# Mutating a nanobody against thymidylate kinase

The target is thymidylate kinase from the Parcubacteria group, an enzyme that phosphorylates dTMP to supply DNA synthesis. The nanobody's site spans several helices, loops and a short stretch of strand, mixing charged residues with aromatic and aliphatic ones.

Target sequence: MHQPHFINFEGIDKCGKDTQADLLYEKMIELGRSVEFSSEPTKDSEAGQRIWRILQHQEAAPVPQEMQFLYITDRAEHVSNLIAPTLSSGKSLIEVRYLFSTLAYGVAFGVDYQLLKQLQINFPIPDITFFIKISASEAIRRLTLESGEAHYFEKEEKLSKIAAAYDQILFDWPNIVVINGEQSREKVWSDIWEIASKKIV

Starting nanobody: QVQLQESGGGLVQAGGSLRLSCAASGSIFDISERGWYRQAPGKLRELVAAIFRHVPLDYADSVKGRFTISRDNAKNTVYLQMNSLKAEDTAVYYCNALTHDEFEADEYWGQGTQVTVSS

Predicted structure:
């Protein structure tokens, strides 16, 4: 009998968290485990739908604090409608981006850490969080390769602040596993699987 | 640069089936959504089906029950299984991919593949 686990993937943009979460999900399915997959922001809530309109430039982004409040609002509905029910039913859950994203991105842009932490105090804590760590410069290199465009100086500065914020968060939270994301896809997977196969599968 | 390549289009008789594929190549990180759109001559491009992560997100009303979107993340490929084809399904079919970060989302589009349904 396999105990259900709440598994979270985090990291700055372009760290490869989606790829690695997909690989773990597919591996757990292959092994016959009961597992669900989700990510945030969701498309199910009014707040989540607004976040997506903002990200797609269909609506102007609000100030940083209001933006993070939207993420928290979406998360509260996600916890109520999917995360908590999934875990209580005895299924494992893989979640891409969660409360740590809000803490890191909020702090990076001047939102009070304790406020953001307190607003999320009642959300379930992951059994394990894989932080896929890359530098801001590596994120920009990947973005440049992906888009074919250059001149991401302002985004690099933002990502550097977010990366620093993530580093600070590691000291305040349990169950964080830092993974070097500046490796091949296969080596990152191997590092994750070594831990996952022992702790959650 | 991310490149999307559609395949599987062609000529088919009404009532027949086609399976479209769209492979993504290049350095791709953090794809959240894949989709299929179509454009008939003289019409606006319309959504046919979308898939968010591992869950089909939406289908156009005109294709519900006939078309199925799926993805194979190991191959970076999204599929559109098209059954019970009708003449009004004739169009150029485009795939897309949506990447995003906490600030913005970026769209990438394929060049399109022609689907022609004859009676």
């Amino acid at each position: 009998m396999h105990q259900p686990h709440f598994i979270n993937f985090e990291g700055i943009d372009k760290c490869g968290k989606d790829t690695q979460a997909d690989l773990l999900y597919e591996k757990m399915i292959e092994l016959g485990r009961s597992v669900e997959f989700s990510s945030e922001p969701t498309k199910d809530s009014e707040a989540g739908q607004r976040i997506w309109r903002i990200l797609q430039h269909q609506e102007a982004a609000p100030v940083p604090q209001e933006m993070q409040f939207l993420y928290i609002t979406d998360r509260a509905e996600h916890v109520s409608n999917l995360i908590a029910p999934t875990l209580s039913s005895g299924k494992s859950l893989i979640e891409v981006r969660y409360l740590f994203s809000t803490l890191a991105y909020g702090v990076a842009f001047g939102v009070d850490y304790q406020l953001l932490k307190q607003l999320q105090i009642n959300f379930p804590i992951p059994d394990i969080t894989f932080f896929i760590k890359i530098s801001a410069s590596e994120a920009i290199r990947r973005l440049t390769l992906e888009s074919g465009e250059a001149h991401y100086f302002e985004k690099e500065e933002k990502l550097s602040k977010i990366a620093a914020a993530y580093d600070q968060i590691l000291f305040d939270w349990p169950n964080i596993v830092v993974i070097n994301g500046e490796q091949s896809r296969e080596k990152v997977w191997s590092d994750i699987w070594e831990i996952a196969s022992k702790k959650i599968v | 640069q991310v490149q999307l390549q559609e395949s599987g289009g062609g000529l088919v008789q009404a009532g027949g089936s086609l399976r479209l594929s769209c492979a993504a190549s290049g350095s791709i990180f953090d794809i959240s959504e894949r989709g299929w759109y179509r454009q008939a001559p003289g019409k606006l491009r319309e959504l046919v089906a979308a898939i968010f992560r591992h869950v089909p997100l939406d289908y156009a009303d005109s294709v519900k029950g006939r078309f199925t979107i799926s993805r194979d993340n190991a191959k970076n490929t999204v599929y559109l299984q098209m059954n019970s084809l009708k003449a009004e399904d004739t169009a150029v079919y485009y795939c897309n991919a949506l990447t995003h970060d906490e600030f913005e989302a970026d769209e990438y589009w394929g060049q399109g593949t022609q689907v022609t349904v004859s009676s």

Residues are numbered sequentially along each chain, not by an antibody scheme. All structures and binding effects here are computed, and would take experiments to confirm. Each mutant is made from, and compared with, the best design so far, and only improvements are carried forward.

## H54→K

Predicted affinity is about the same. In the binder's CDR2, H54 hydrogen bonds to target D22 and rests against Y25 and F37. Lysine keeps that packing and forms salt bridges with target D22 and E26, apparently an even trade.

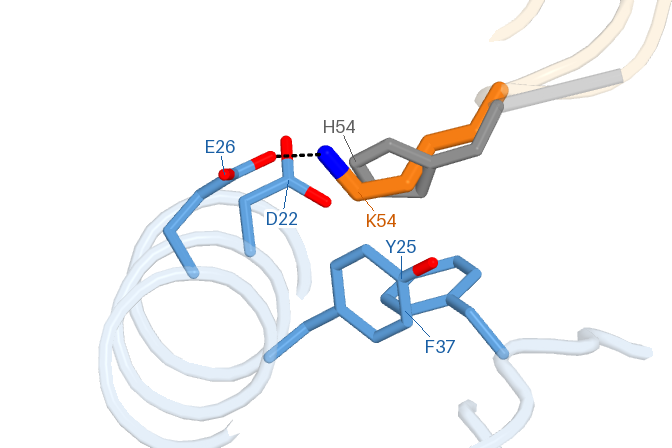
H54→K, with the old side chain in gray, the new one in orange, and target D22, Y25, E26 and F37 in blue. The close-ups each come from a single predicted structure, whose polar contacts are dashed; a bond that most other predictions lack is treated as absent in the text.

## F52→Y + T99→Q

Computed binding goes down. CDR2's F52 lies against target K43 and W52, whereas tyrosine hydrogen bonds to D18 and S39, and the binder's R53 loses its polar bonds to those same residues. In CDR3, position 99 trades contact with target E146 for a hydrogen bond to K14. Tyrosine may be competing with its neighbor, though either mutation could be responsible.

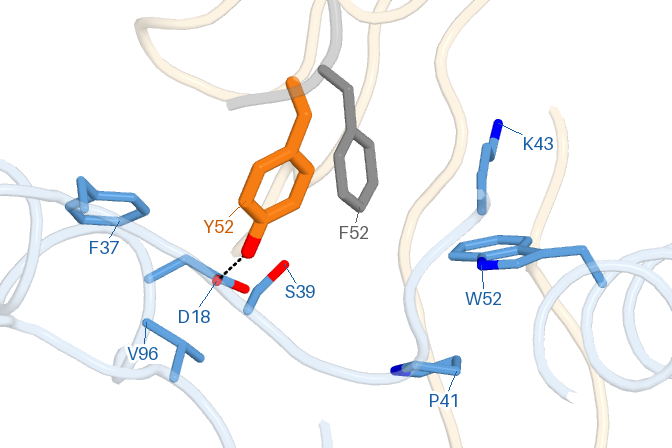
F52→Y with target D18, F37, S39, K43 and W52.

## F29→L + P56→R

This pair is computed to be favorable, and becomes the best design so far. In CDR1, leucine keeps phenylalanine's contacts with target K14 and R142 and adds backbone hydrogen bonds to K14 and E146. In CDR2, proline had no lasting partner, while arginine forms a salt bridge with target D44. A better-seated loop and a new charge pair are both plausible causes.

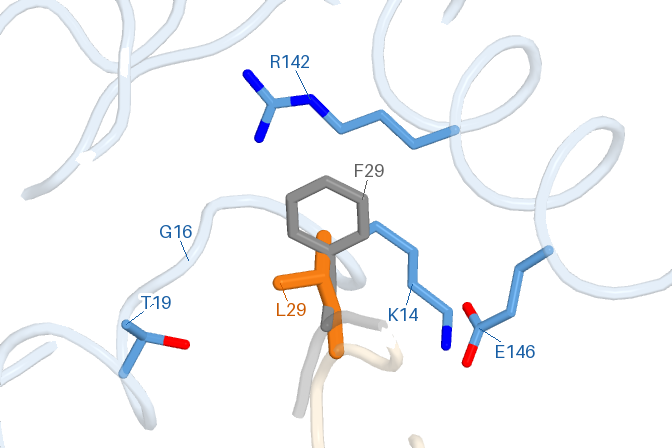
F29→L with target K14, R142 and E146.

## D30→S + H54→Y

Predicted affinity is much lower. The binder's D30 forms salt bridges with target K14 and K17, and neutral serine manages only a hydrogen bond to K14. Tyrosine at 54 touches target D22 but gives up the hydrogen bond to it, along with the packing against Y25 and F37. The binder's N-terminus also loses its backbone bonds to target L145 and E146.

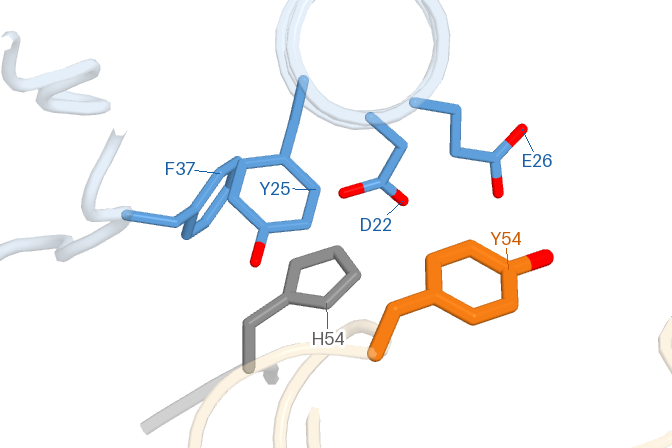
H54→Y with target D22, Y25, E26 and F37.

## L29→H + H54→Y

By the model, this mutant is far less likely to bind. Histidine at 29 hydrogen bonds to target T19 in place of leucine's contacts with K14, R142 and E146. Tyrosine at 54 now bonds to target E26, and the N-terminal backbone bonds disappear again. Tyrosine is the shared suspect in these two mutants, but neither tests it alone.

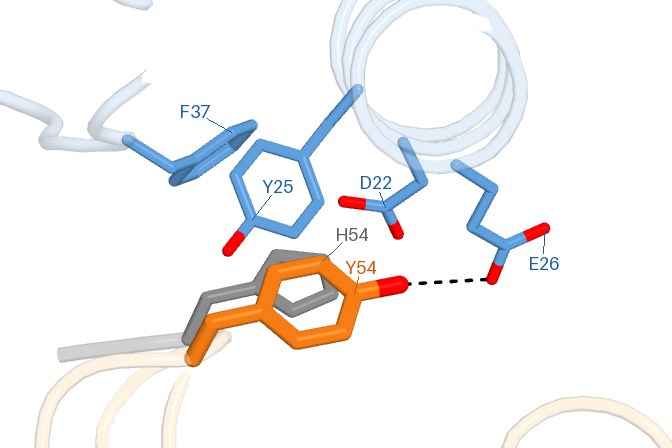
H54→Y, here paired with L29→H, beside target D22, Y25, E26 and F37.

## L29→S + L98→A

Computed binding drops sharply, and the nanobody cannot be placed reliably. The binder's L29 sat against target K14 and R142, while L98 in CDR3 only grazed W52 and Q56. Removing both leucines may cost packing or loop support, but there are no dependable new contacts to check.

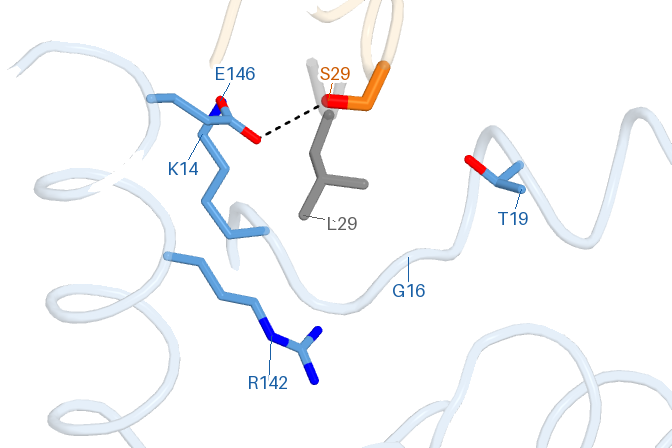
L29→S with target K14, R142 and E146.

## I31→A + F103→W

These mutations are expected to hurt. CDR3's F103 nestles among target Y105, F109, K158 and I162, whereas tryptophan merely brushes I54, L55 and Y105, perhaps because it is too bulky for the pocket. Alanine at 31 loses a faint contact with target D18, and nearby binder L29 lets go of target K14 and R142, so CDR1 may share the blame.

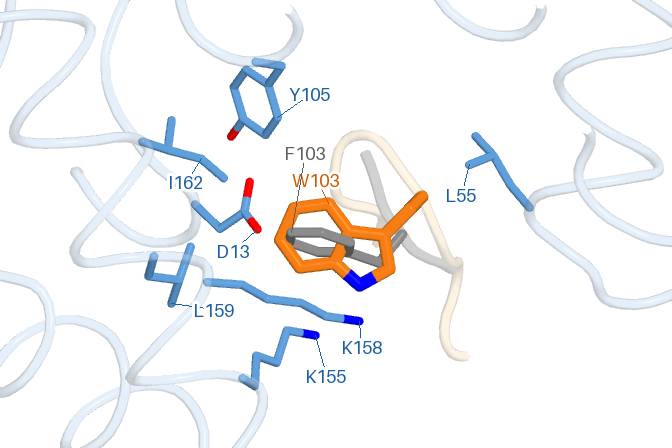
F103→W with target L55, Y105, K158 and I162.

## R53→K + E104→D

Computed binding holds roughly steady. Lysine at 53 keeps arginine's salt bridge to target D18 and contact with F37, though not the bridge to D22. Aspartate at 104 bonds to target H57 and K155 just as glutamate does. Both mutations preserve charge, which probably explains the tolerance.

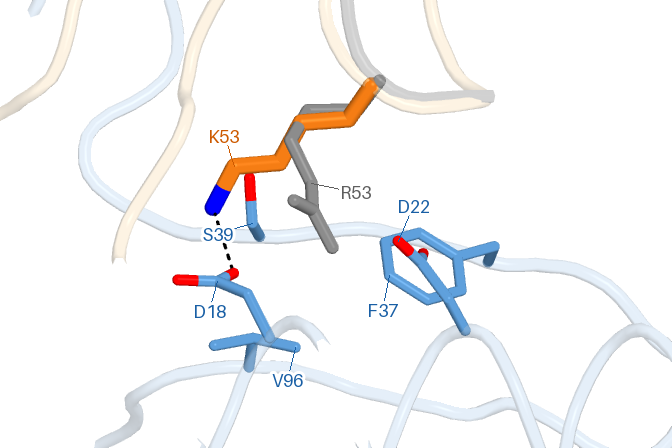
R53→K with target D18, D22, F37 and S39.

## E104→I

Predicted affinity is higher, and this mutation joins F29→L + P56→R in the best design so far. The CDR3 glutamate had a hydrogen bond to target H57 and a salt bridge with K155. Isoleucine instead lies against target D13, L143 and K155, with a backbone hydrogen bond to D13. Over in CDR1, D30 gains bonds to the target backbone at C15 and G16.

Exposed salt bridges often contribute little because water competes for both partners. Here, nonpolar packing and the accompanying adjustment of the interface seem to be worth more.

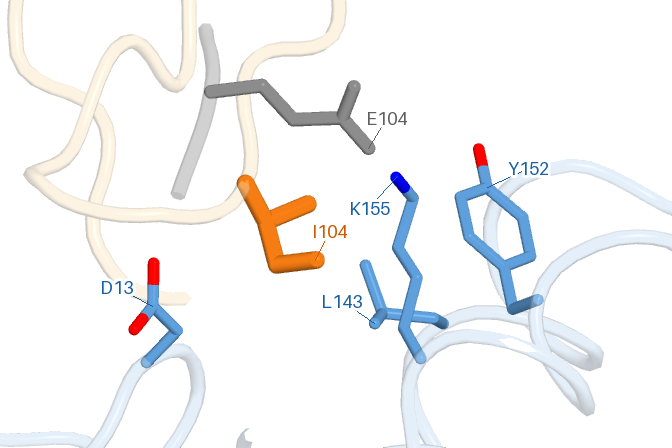
E104→I, with the old binder laid onto the new pose, beside target D13, L143, Y152 and K155.

## F103→I

This mutation is computed to be about neutral, so phenylalanine stays. Isoleucine retains the contacts with target F109, K155, K158, L159 and I162, and adds packing against D13 and Y105. The pocket appears to accept a suitably sized hydrophobic group, aromatic or not.

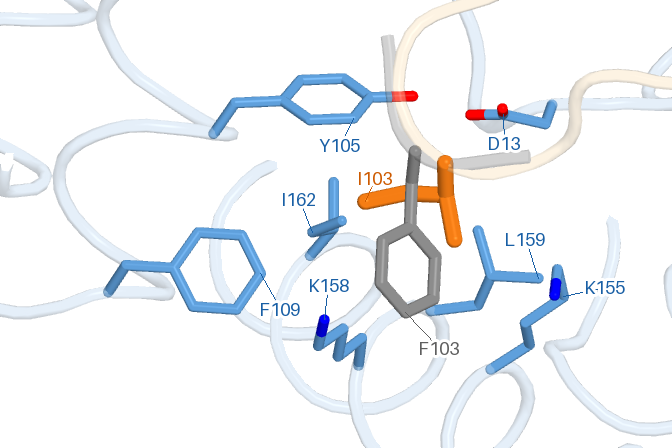
F103→I with target Y105, F109, K155, K158, L159 and I162.

## E33→L + A105→V

The pair is computed to be strongly unfavorable. CDR1's E33 forms a salt bridge with target K43, which leucine hardly reaches. In CDR3, valine presses against target L55, where alanine made only glancing contact. The lost charge pair is the more visible cost, but this mutant cannot separate the two.

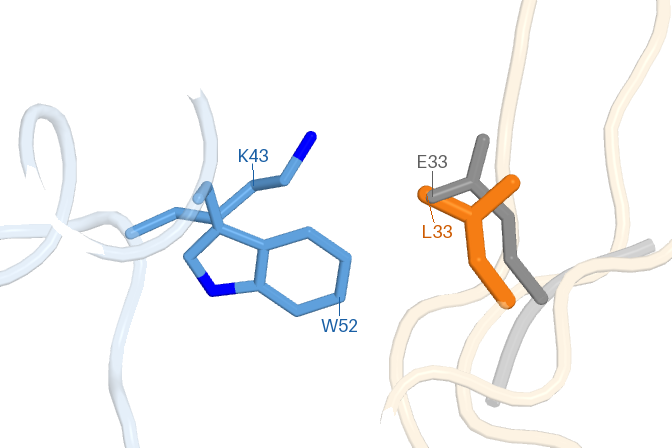
E33→L with target K43 and W52.

## I28→K

Computed binding goes down steeply. CDR1's I28 only skims target K14 and E146, and lysine makes a backbone hydrogen bond with R185. Next door, binder L29 and D30 lose hydrogen bonds to target E146 and C15, respectively. Isoleucine may help shape the loop, and a positive charge may sit poorly near target K14 and R185.

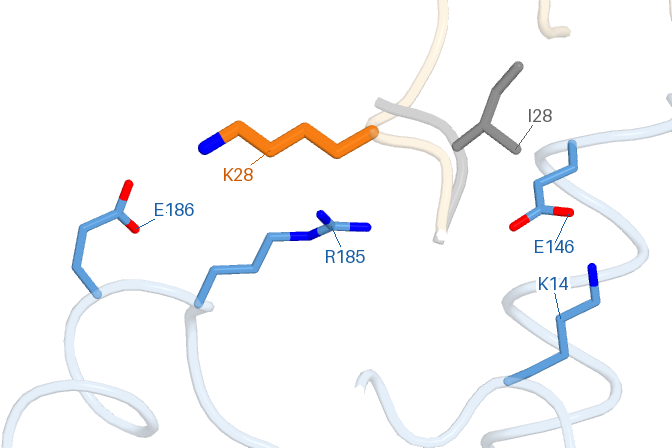
I28→K with target K14, E146, R185 and E186.

## A105→V

On its own, this mutation is expected to hurt. Valine again makes fuller contact with target L55, so the contacts do not explain the loss. The drop is smaller than with E33→L included, suggesting that removing the binder's E33 carries its own cost.

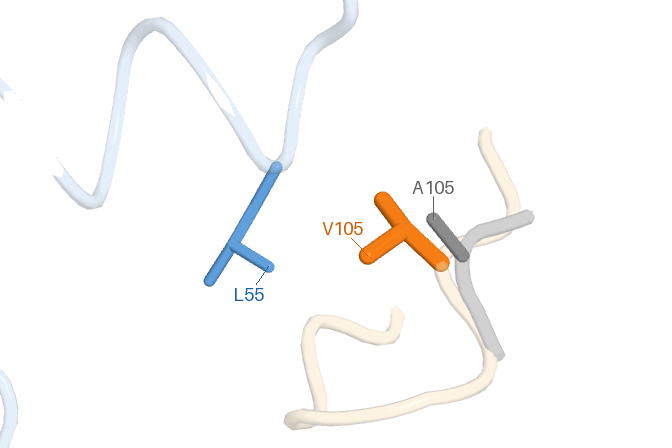
A105→V with target L55.

## H54→K + E102→M

Predicted affinity is essentially unchanged. Lysine at 54 exchanges a hydrogen bond to target D22 for a salt bridge with E26. In CDR3, methionine keeps glutamate's packing against target Y71, R97 and Y105 and adds S101, hinting that charge is dispensable at 102.

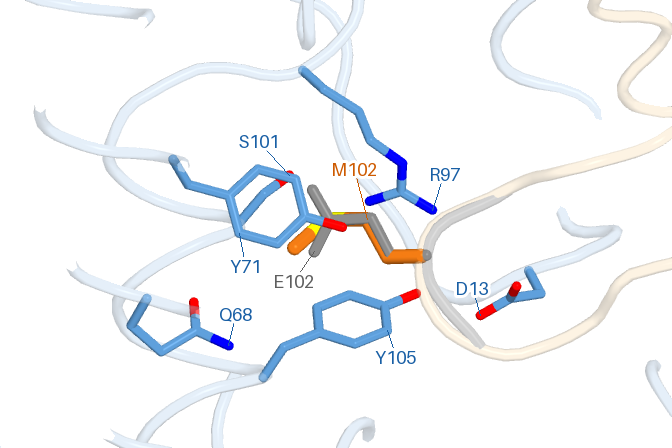
E102→M with target Y71, R97, S101 and Y105.

## S32→E + E102→M

The model makes this mutant much less likely to bind. Glutamate at 32 leans on target W52, which serine scarcely met, while methionine keeps the contacts with Y71, R97 and Y105. Binder D30 loses its bonds to target C15 and G16, but that also happens in the previous, neutral mutant. Suspicion therefore falls on the larger, charged residue at 32, though it is not tested alone.

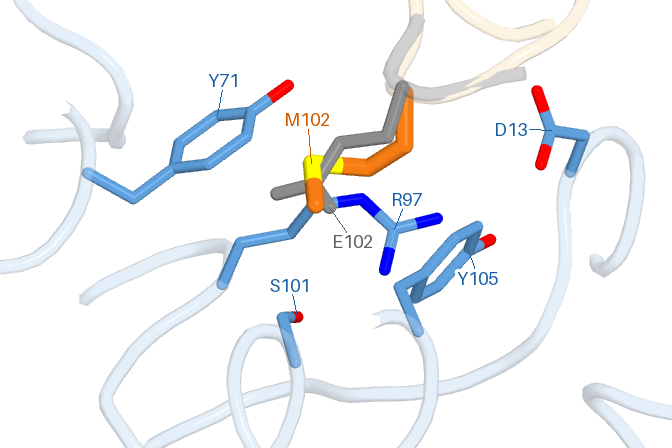
E102→M, here paired with S32→E, beside target Y71, R97 and Y105.

## I104→D

Predicted affinity is lower. Aspartate restores the polar bonds to target H57 and K155 but loses isoleucine's packing against D13, L143 and K155. Both acids at 104 have now fared worse than isoleucine, which supports a preference for a nonpolar side chain.

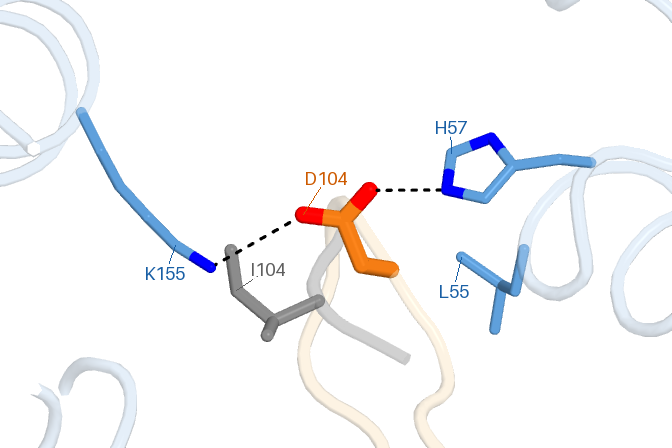
I104→D, with the old binder laid onto the new pose, beside target L55, H57 and K155.

## D30→R + E102→T

This combination is expected to hurt badly, and yields no trustworthy bound structure. The binder's D30 had hydrogen bonded to the target backbone from K14 through D18 and paired with K17. Such a cradle suits a small anion and probably rejects a long cation. Threonine at 102 may also be too short to keep the contacts with target Y71, R97 and Y105.

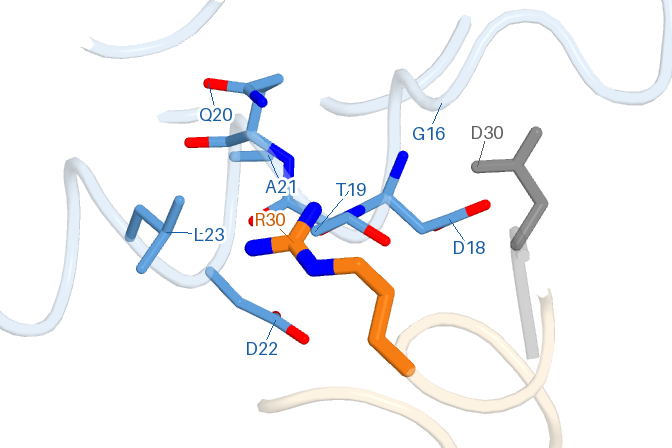
D30→R, with the mutant laid onto the earlier design's pose, near target G16, D18, T19 and D22.

## T99→E

Computed binding falls. CDR3's T99 lightly touches target K14, and glutamate turns that into a salt bridge. However, binder V2 and L29 both lose backbone hydrogen bonds to target E146, so the new pair may come at the expense of the surrounding fit.

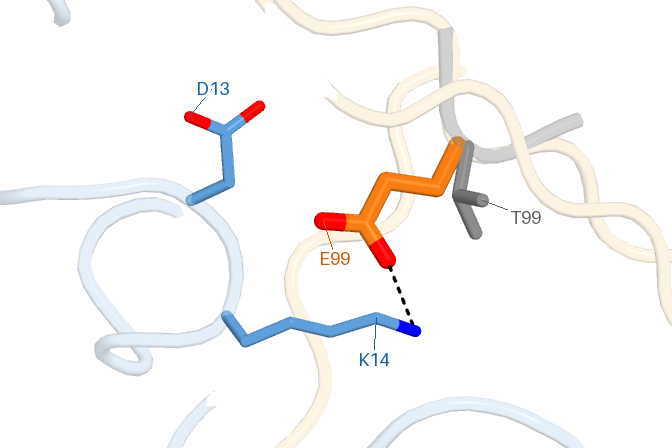
T99→E with target D13 and K14.

## The best design overall

The best design carries F29→L + P56→R + E104→I. Its predicted affinity is much higher than that of the starting nanobody, and its interface is modelled with confidence.

Final nanobody: QVQLQESGGGLVQAGGSLRLSCAASGSILDISERGWYRQAPGKLRELVAAIFRHVRLDYADSVKGRFTISRDNAKNTVYLQMNSLKAEDTAVYYCNALTHDEFIADEYWGQGTQVTVSS

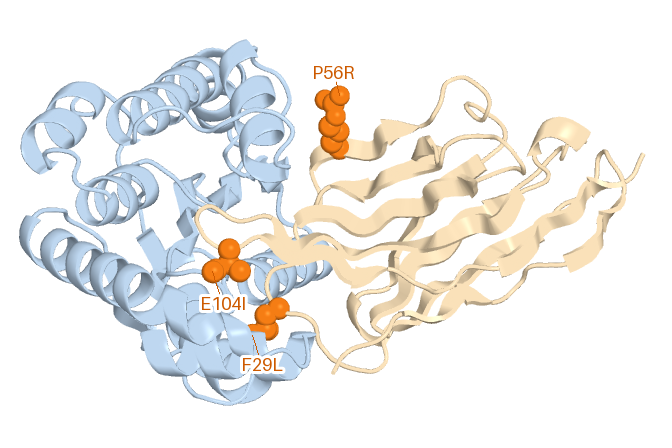
The final complex, with the target in pale blue, the binder in pale orange and the mutated side chains as orange spheres.

## What this target wants from a binder

In CDR1, the predictions favor aspartate at 30 against the target's K14–D18 backbone and glutamate at 33 facing target K43, supported by isoleucine at 28, leucine at 29 and probably a small residue at 32. In CDR2, they favor phenylalanine at 52, a positive charge at 53 for target D18, and histidine or lysine at 54. Arginine at 56 reaches target D44, although its benefit is seen only together with leucine at 29.

In CDR3, the predictions favor packing: a long glutamate or methionine at 102, phenylalanine or isoleucine at 103, isoleucine over an acid at 104, and alanine over valine at 105.

They argue against lysine at 28 and glutamate at 99 and, less certainly because the mutations came in pairs, against tyrosine at 52 or 54, tryptophan at 103, polar residues at 29 and replacing D30. An extra salt bridge or hydrogen bond does not reliably raise predicted affinity here, particularly when neighboring residues lose their own contacts.